Student: The target is the CBM3 domain of endoglucanase F from Acetivibrio thermocellus.

Target sequence: TPGEEFYVEAAVNAAGPGFVNIKASIINKSGWPARGSDKLSAKYFVDISEAVAKGITLDQITVQSTTNGGAKVSQLLPWDPDNHIYYVNIDFTGINIFPGGINEYKRDVYFTITAPYGEGNWDNTNDFSFQGLEQGFTSKKTEYIPLYDGNVRVWGKVPD

Starting minibinder: SYEELKKKIEEELKELLKKAKQMSDEEARREAIRFMRENLKKFKELGKSTDEFAQFFALLLQAHVDEDDMDFYFSVYNEFFYNGNN

The two are predicted to dock like this:
């Protein structure tokens, strides 16, 4: 059965007026047929309008991921820069994720996005990928962190 | 200075995390809460807010906590900052 065979779960581990720490899980539960992929990637979208209004530049906003499940986790990349939409790319290219084995069907990634601390510098609530996430360590399935197999979106949505 | 304080806290956290590998979960939790309480006080003596310390400390946890311990330490972090009793 095609469909929700590839998906993302996520939680907000911590958040504040200048940062967010996200746990994301990239999941392959394909089974009809079972399919591995070594080209999976996910995008976490943010709206940096508040930072821009305060004169904060992209190089002042940092993404840090030490526990990354083997992914390459990017700094903010442009999606729709005229509307201040950027994303973190979580790239598992070269790492096979397949539905067999006890812990081989998923990868967990932790990352933090940090702006300079200051009132109004950062707002998680207008971020596309923050929608519906709960604070705490219990992950939930989310359509707002899309998953790609190579260049093909196999799960989720992107911002308009 | 503020930068010196941050660096000292980072080094002390790394030592605490190493020692905590030999502690029970209850002991590690208590020591982590003590560590956060003591260092939040130092931040406030420099005029920094609880939110600024929370932001800084979340970065330190992200940087230094092993994968197997991430859920544990962020649970303790949330207990300290969001469940009321510092």
């Amino acid at each position: 059965t095609p469909g929700e065979e590839f998906y993302v779960e996520a939680a907000v581990n911590a958040a504040g007026p200048g940062f967010v720490n996200i746990k994301a899980s990239i999941i392959n539960k394909s089974g009809w047929p079972a399919r591995g992929s070594d080209k999976l990637s996910a995008k976490y979208f943010v709206d940096i309008s508040e930072a821009v209004a305060k004169g904060i530049t992209l190089d002042q906003i940092t993404v840090q991921s030490t526990t990354n499940g083997g992914a390459k986790v990017s700094q903010l990349l442009p999606w729709d820069p005229d509307n201040h939409i950027y994303y973190v790319n979580i790239d598992f290219t070269g790492i096979n994720i397949f539905p067999g084995g006890i812990n081989e069907y998923k990868r967990d990634v932790y990352f933090t996005i940090t702006a300079p601390y200051g009132e109004g510098n950062w707002d998680n609530t207008n971020d596309f990928s923050f929608q519906g996430l709960e604070q705490g360590f219990t992950s939930k399935k989310t359509e707002y962190i899309p998953l790609y197999d190579g260049n093909v979106r196999v799960w989720g949505k992107v911002p308009d | 200075s503020y930068e010196e304080l941050k660096k000292k806290i980072e080094e002390e956290l790394k030592e605490l995390l190493k020692k905590a590998k030999q502690m029970s979960d209850e002991e590690a939790r208590r020591e982590a809460i003590r560590f956060m309480r003591e260092n939040l006080k130092k931040f406030k003596e420099l005029g920094k807010s609880t939110d600024e310390f929370a932001q800084f400390f979340a970065l330190l946890l992200q940087a230094h906590v092993d994968e197997d311990d991430m859920d544990f330490y962020f649970s303790v972090y949330n207990e300290f900052f969001y469940n009321g009793n510092n």

All the complexes are modelled, and the binding outcomes are predictions drawn from them, not measurements.

After Phe74→Trp, does the binder bind more or less avidly?

Tutor: More avidly, by prediction. On binder helix 4, Trp74 keeps phenylalanine's contacts with the target's strand residues Asn13, Ala14 and Asn21, and adds target Tyr110. The larger ring probably covers this surface better. This mutant becomes the template, the best design so far, on which further mutations are made.

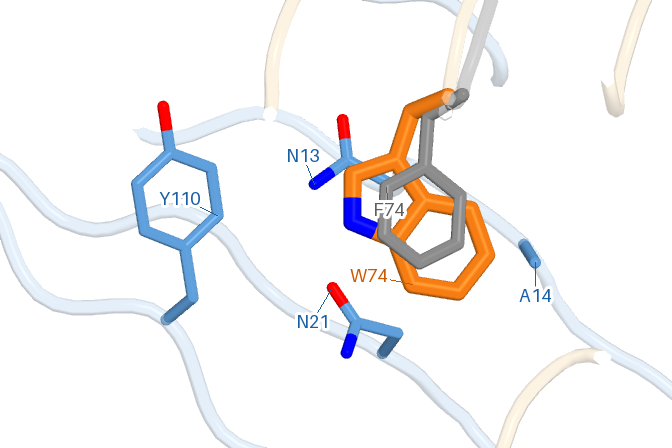
Phe74→Trp beside target Asn13, Ala14, Asn21 and Tyr110, with the old side chain gray, the new one orange and target residues blue. Here and below, any dashes link polar atoms that lie close in one sampled model; the text counts only contacts that most of the models share.

Student: Would Gln62→Arg + Asp71→Trp + Ser75→Trp disrupt binding?

Tutor: Yes, predicted binding suffers severely, and no reliable pose emerges. In the template, Gln62 hydrogen-bonds to target Asn21 and Thr66, Asp71 forms a salt bridge with target Lys23, and Ser75 touches target Phe137. Crowding and lost polar contacts are plausible causes, but no single mutation can be blamed.

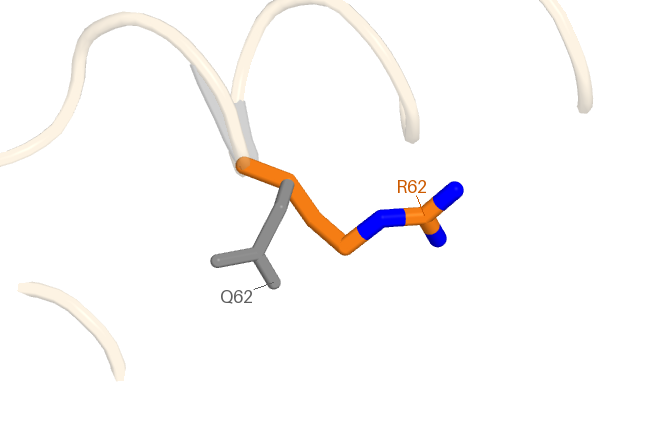
Gln62→Arg, with the old binder laid onto the new pose and no target residue near enough to draw.

Student: Is Glu67→Ala + Trp74→Phe bad news for binding?

Tutor: Yes, the prediction is far worse. Binder Glu67 rests against the target loop at Thr67 and Asn68, whereas alanine only grazes the target. Restoring Phe74 also gives up the ring's contact with target Tyr110, so both mutations may contribute.

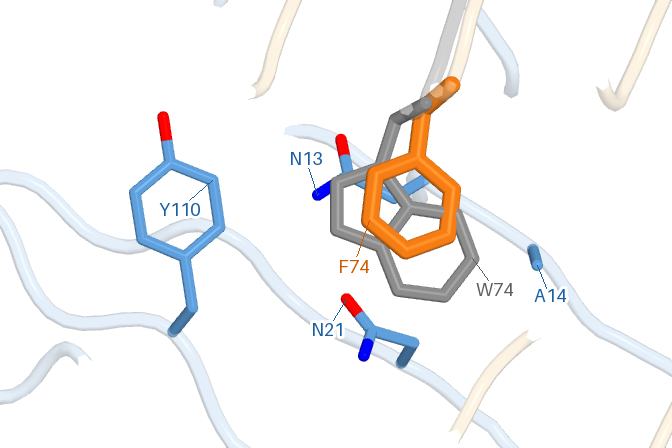
Trp74→Phe beside target Asn13, Ala14, Asn21 and Tyr110.

Student: Is Gln55→Lys a favourable change?

Tutor: No, it is predicted to be strongly unfavourable. Gln55, on binder helix 3, hydrogen-bonds to the target backbone at Gly18 and Ala115 and nestles against target Phe19, Thr114 and Tyr117. Lysine keeps only the Ala115 bond and the Phe19 contact. The site seems to suit a neutral amide, which both donates and accepts hydrogen bonds, better than a charged donor.

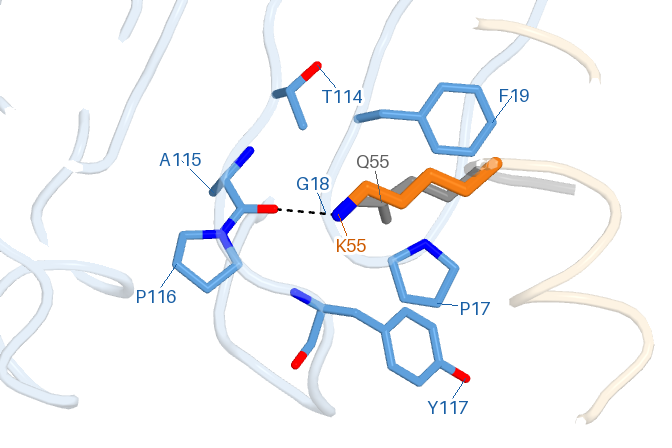
Gln55→Lys among target Gly18, Phe19, Thr114, Ala115 and Tyr117.

Student: Does Gln62→Val + Tyr77→Ile + Tyr82→Leu improve on the template?

Tutor: No, it is a large predicted step backward, and the binder's placement becomes uncertain. Valine cannot make the side-chain hydrogen bonds of binder Gln62. In the template, Tyr77 touches target Ala14, and Tyr82 bonds to the backbone of target Ala15. Any of these interactions could matter.

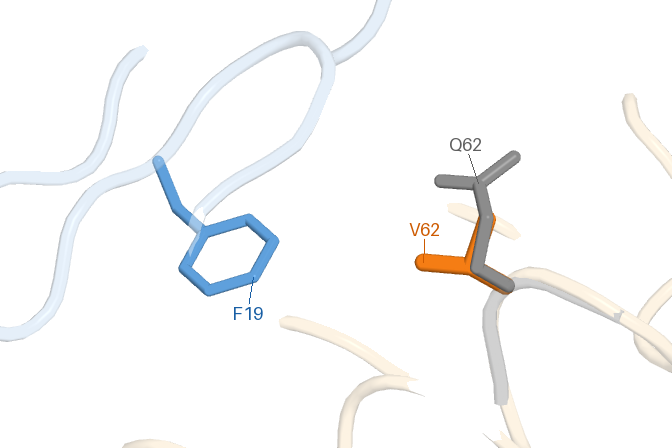
Gln62→Val near target Phe19, with the old binder laid onto the new pose.

Student: After Met70→Leu + Tyr82→Lys, is binding more or less avid?

Tutor: Less avid, the prediction says. Binder Leu70 keeps methionine's contact with target Tyr110 and adds Thr67. Binder Lys82, however, finds no lasting partner, losing tyrosine's bond to target Ala15 and its packing against target Gln135. That makes the lysine the likelier cause.

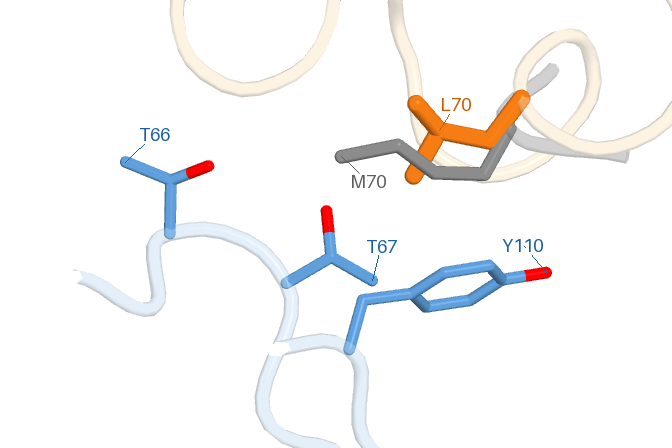
Met70→Leu beside target Thr66, Thr67 and Tyr110.

Student: Would Trp74→Pro + Ser75→Phe disrupt binding?

Tutor: Yes, modelled binding is badly disrupted, with no dependable arrangement of the complex. Proline removes the broad ring lying across the target's strands and probably distorts helix 4. What phenylalanine does near target Phe137 cannot be judged separately.

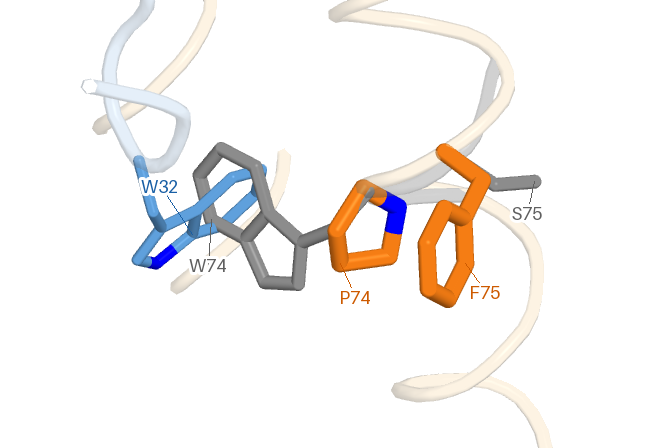
Trp74→Pro + Ser75→Phe near target Trp32, with the old binder laid onto the new pose.

Student: Is Met70→Leu + Trp74→Phe bad news?

Tutor: Yes, binding is expected to be much weaker. Binder Leu70 again touches target Thr67 and Tyr110, while the ring at 74 trades target Tyr110 for Phe137. Binder Gln55 also loses its bond to target Gly18 and its packing against Thr114 and Tyr117. This fits the earlier preference for tryptophan.

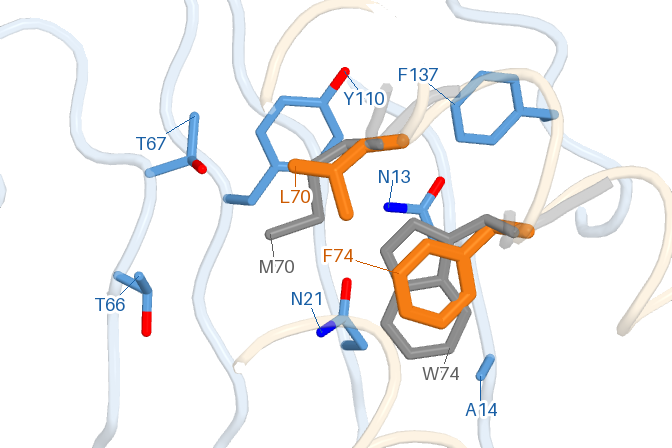
Met70→Leu + Trp74→Phe among target Asn13, Ala14, Asn21, Thr67, Tyr110 and Phe137.

Student: Is Gln62→Asp + Asn85→Val favourable?

Tutor: Yes, favourable in the prediction, and both mutations join the template. Binder Asp62 keeps hydrogen bonds to target Asn21 and Thr66, gives up target Tyr110 and Phe111, and gains bonds to target Thr112 and the Thr66 backbone. A short carboxylate seems to suit this cluster of donors. Binder loop position 85 has no stable target contact before or after, so aspartate is the likelier contributor, though it is not tried alone.

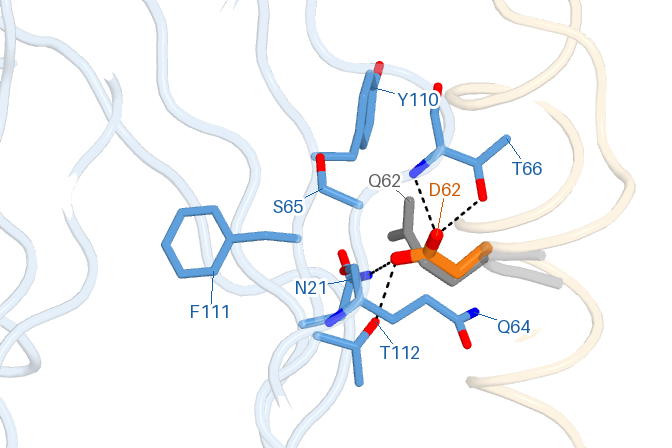
Gln62→Asp among target Asn21, Gln64, Thr66, Tyr110 and Thr112.

Student: Is Met70→Leu + Ser75→Ala an improvement on the template?

Tutor: No, they are predicted to be roughly equal, so the template stays. Leu70 adds contact with target Thr67, and Ala75 meets target Phe137, which serine does not steadily touch in this template. Perhaps offsetting that, binder Asp62 loses its bond to target Asn21, and binder Trp74 loses target Tyr110.

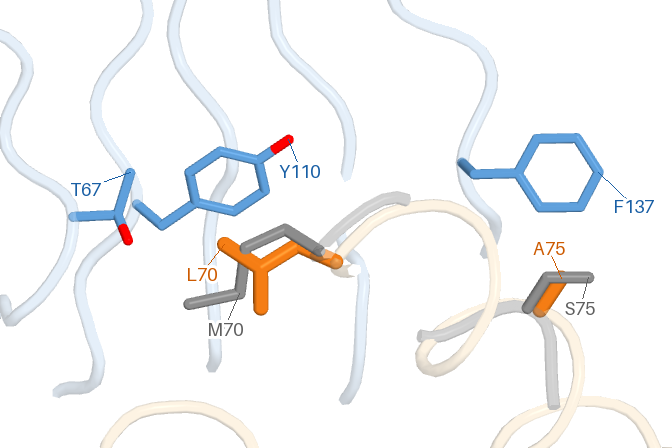
Met70→Leu + Ser75→Ala beside target Thr67, Tyr110 and Phe137.

Student: After Arg29→Ala + Asp51→Gly + Ser75→Ala, is binding more or less avid?

Tutor: Slightly more avid, as modelled, and all three are carried forward. Ala75 again sets its methyl group against target Phe137. Gly51 loses aspartate's packing against target Pro17 and only brushes target Tyr117, while position 29, on binder helix 2, has no steady target partner either way. The contacts do not clearly explain the gain.

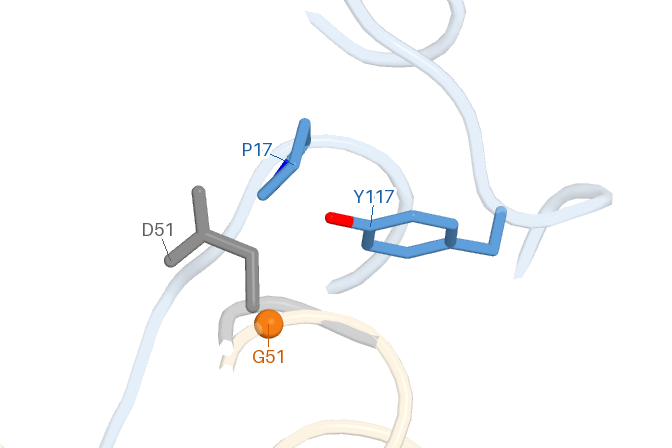
Asp51→Gly beside target Pro17 and Tyr117.

Student: Would Val65→Ala + Asn78→Ser disrupt binding?

Tutor: No, predicted binding looks undisturbed, and the template is unchanged. Either residue at binder loop position 65 just skims target Thr67. Ser78 still touches target Phe137 but drops asparagine's hydrogen bonds to target Asn13 and Gln135. A new bond from binder Tyr82 to that same Gln135 may compensate.

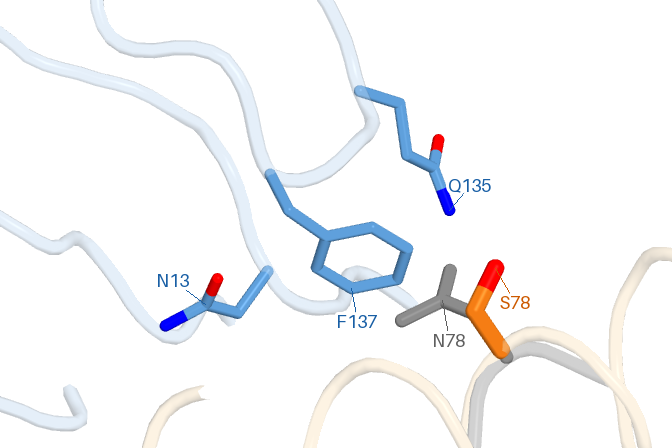
Asn78→Ser beside target Asn13, Gln135 and Phe137.

Student: Is Ala58→Val + Glu67→Ala bad news?

Tutor: Yes, computed binding falls sharply, leaving no trustworthy pose. Binder Ala58 sits against target Phe19, where branched valine may not fit. But Glu67→Ala shortens a side chain touching target Thr67 and also appears in an earlier poor mutant, so either could be responsible.

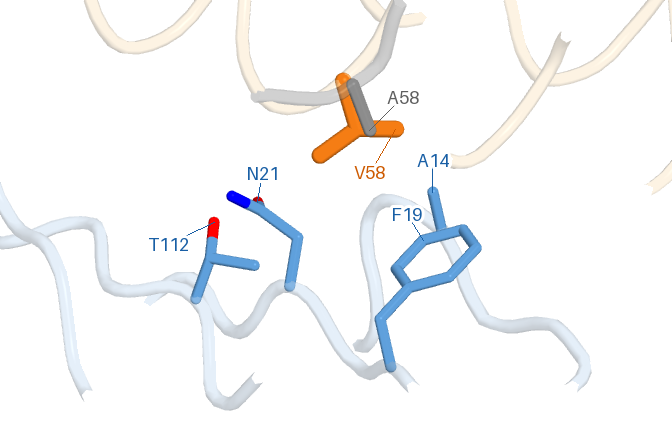
Ala58→Val near target Ala14, Phe19, Asn21 and Thr112.

Student: Is Ala58→Val + Met70→Leu + Asn78→Ser favourable?

Tutor: No, it is predicted to be very unfavourable, and the binder cannot be placed with confidence. Leu70 and Ser78 each appear in a neutral mutant, which points toward Val58 crowding target Phe19, although a combined effect remains possible.

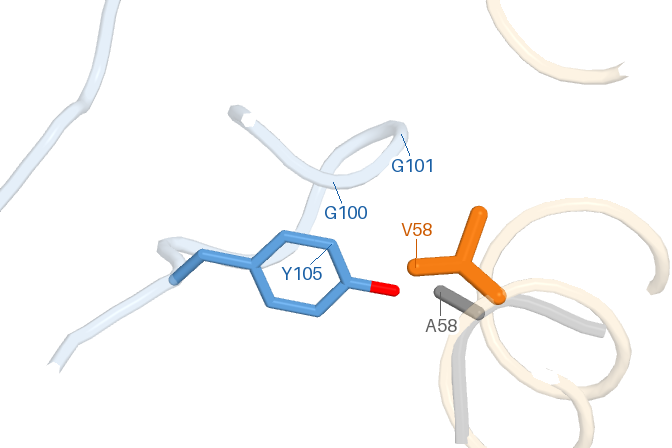
Ala58→Val near target Gly100, Gly101 and Tyr105, with the old binder laid onto the new pose.

Student: Which design is best overall?

Tutor: The one carrying Arg29→Ala + Asp51→Gly + Gln62→Asp + Phe74→Trp + Ser75→Ala + Asn85→Val. It is predicted to bind far better than the starting design, with moderate confidence in its interface.

Final sequence: SYEELKKKIEEELKELLKKAKQMSDEEAAREAIRFMRENLKKFKELGKSTGEFAQFFALLLDAHVDEDDMDFYWAVYNEFFYNGVN

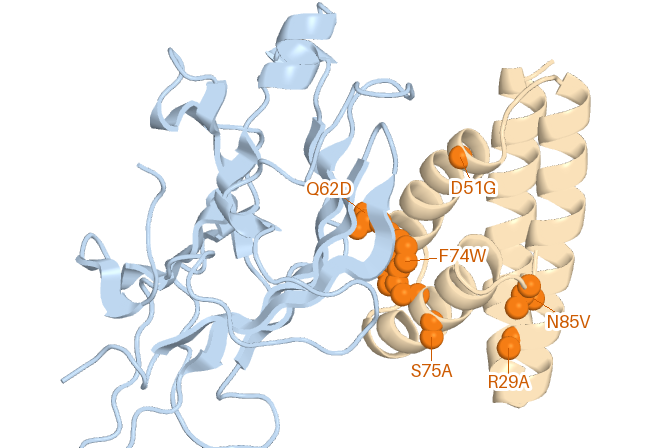
The final complex, with the target pale blue, the binder pale orange and side chains that differ from the start as orange spheres.

Student: What does this target want from a binder?

Tutor: The predictions favour an interface carried by helices 3 and 4. The clearest preferences are tryptophan at 74, spanning target Asn13, Ala14, Asn21 and Tyr110, and glutamine at 55, bonding to the target backbone. Combined mutations suggest a short hydrogen-bond acceptor, aspartate, at 62 near target Thr66, and small residues at 58 and 75 against target Phe19 and Phe137. The best binder also keeps Glu67 against target Thr67, Asp71 paired with target Lys23, and Tyr82 bonded to target Ala15.

The predictions disfavour lysine at 55 and a smaller ring at 74. Less certainly, they argue against valine at 58, alanine at 67, proline at 74, lysine at 82, and adding bulk at 62, 71 and 75 together.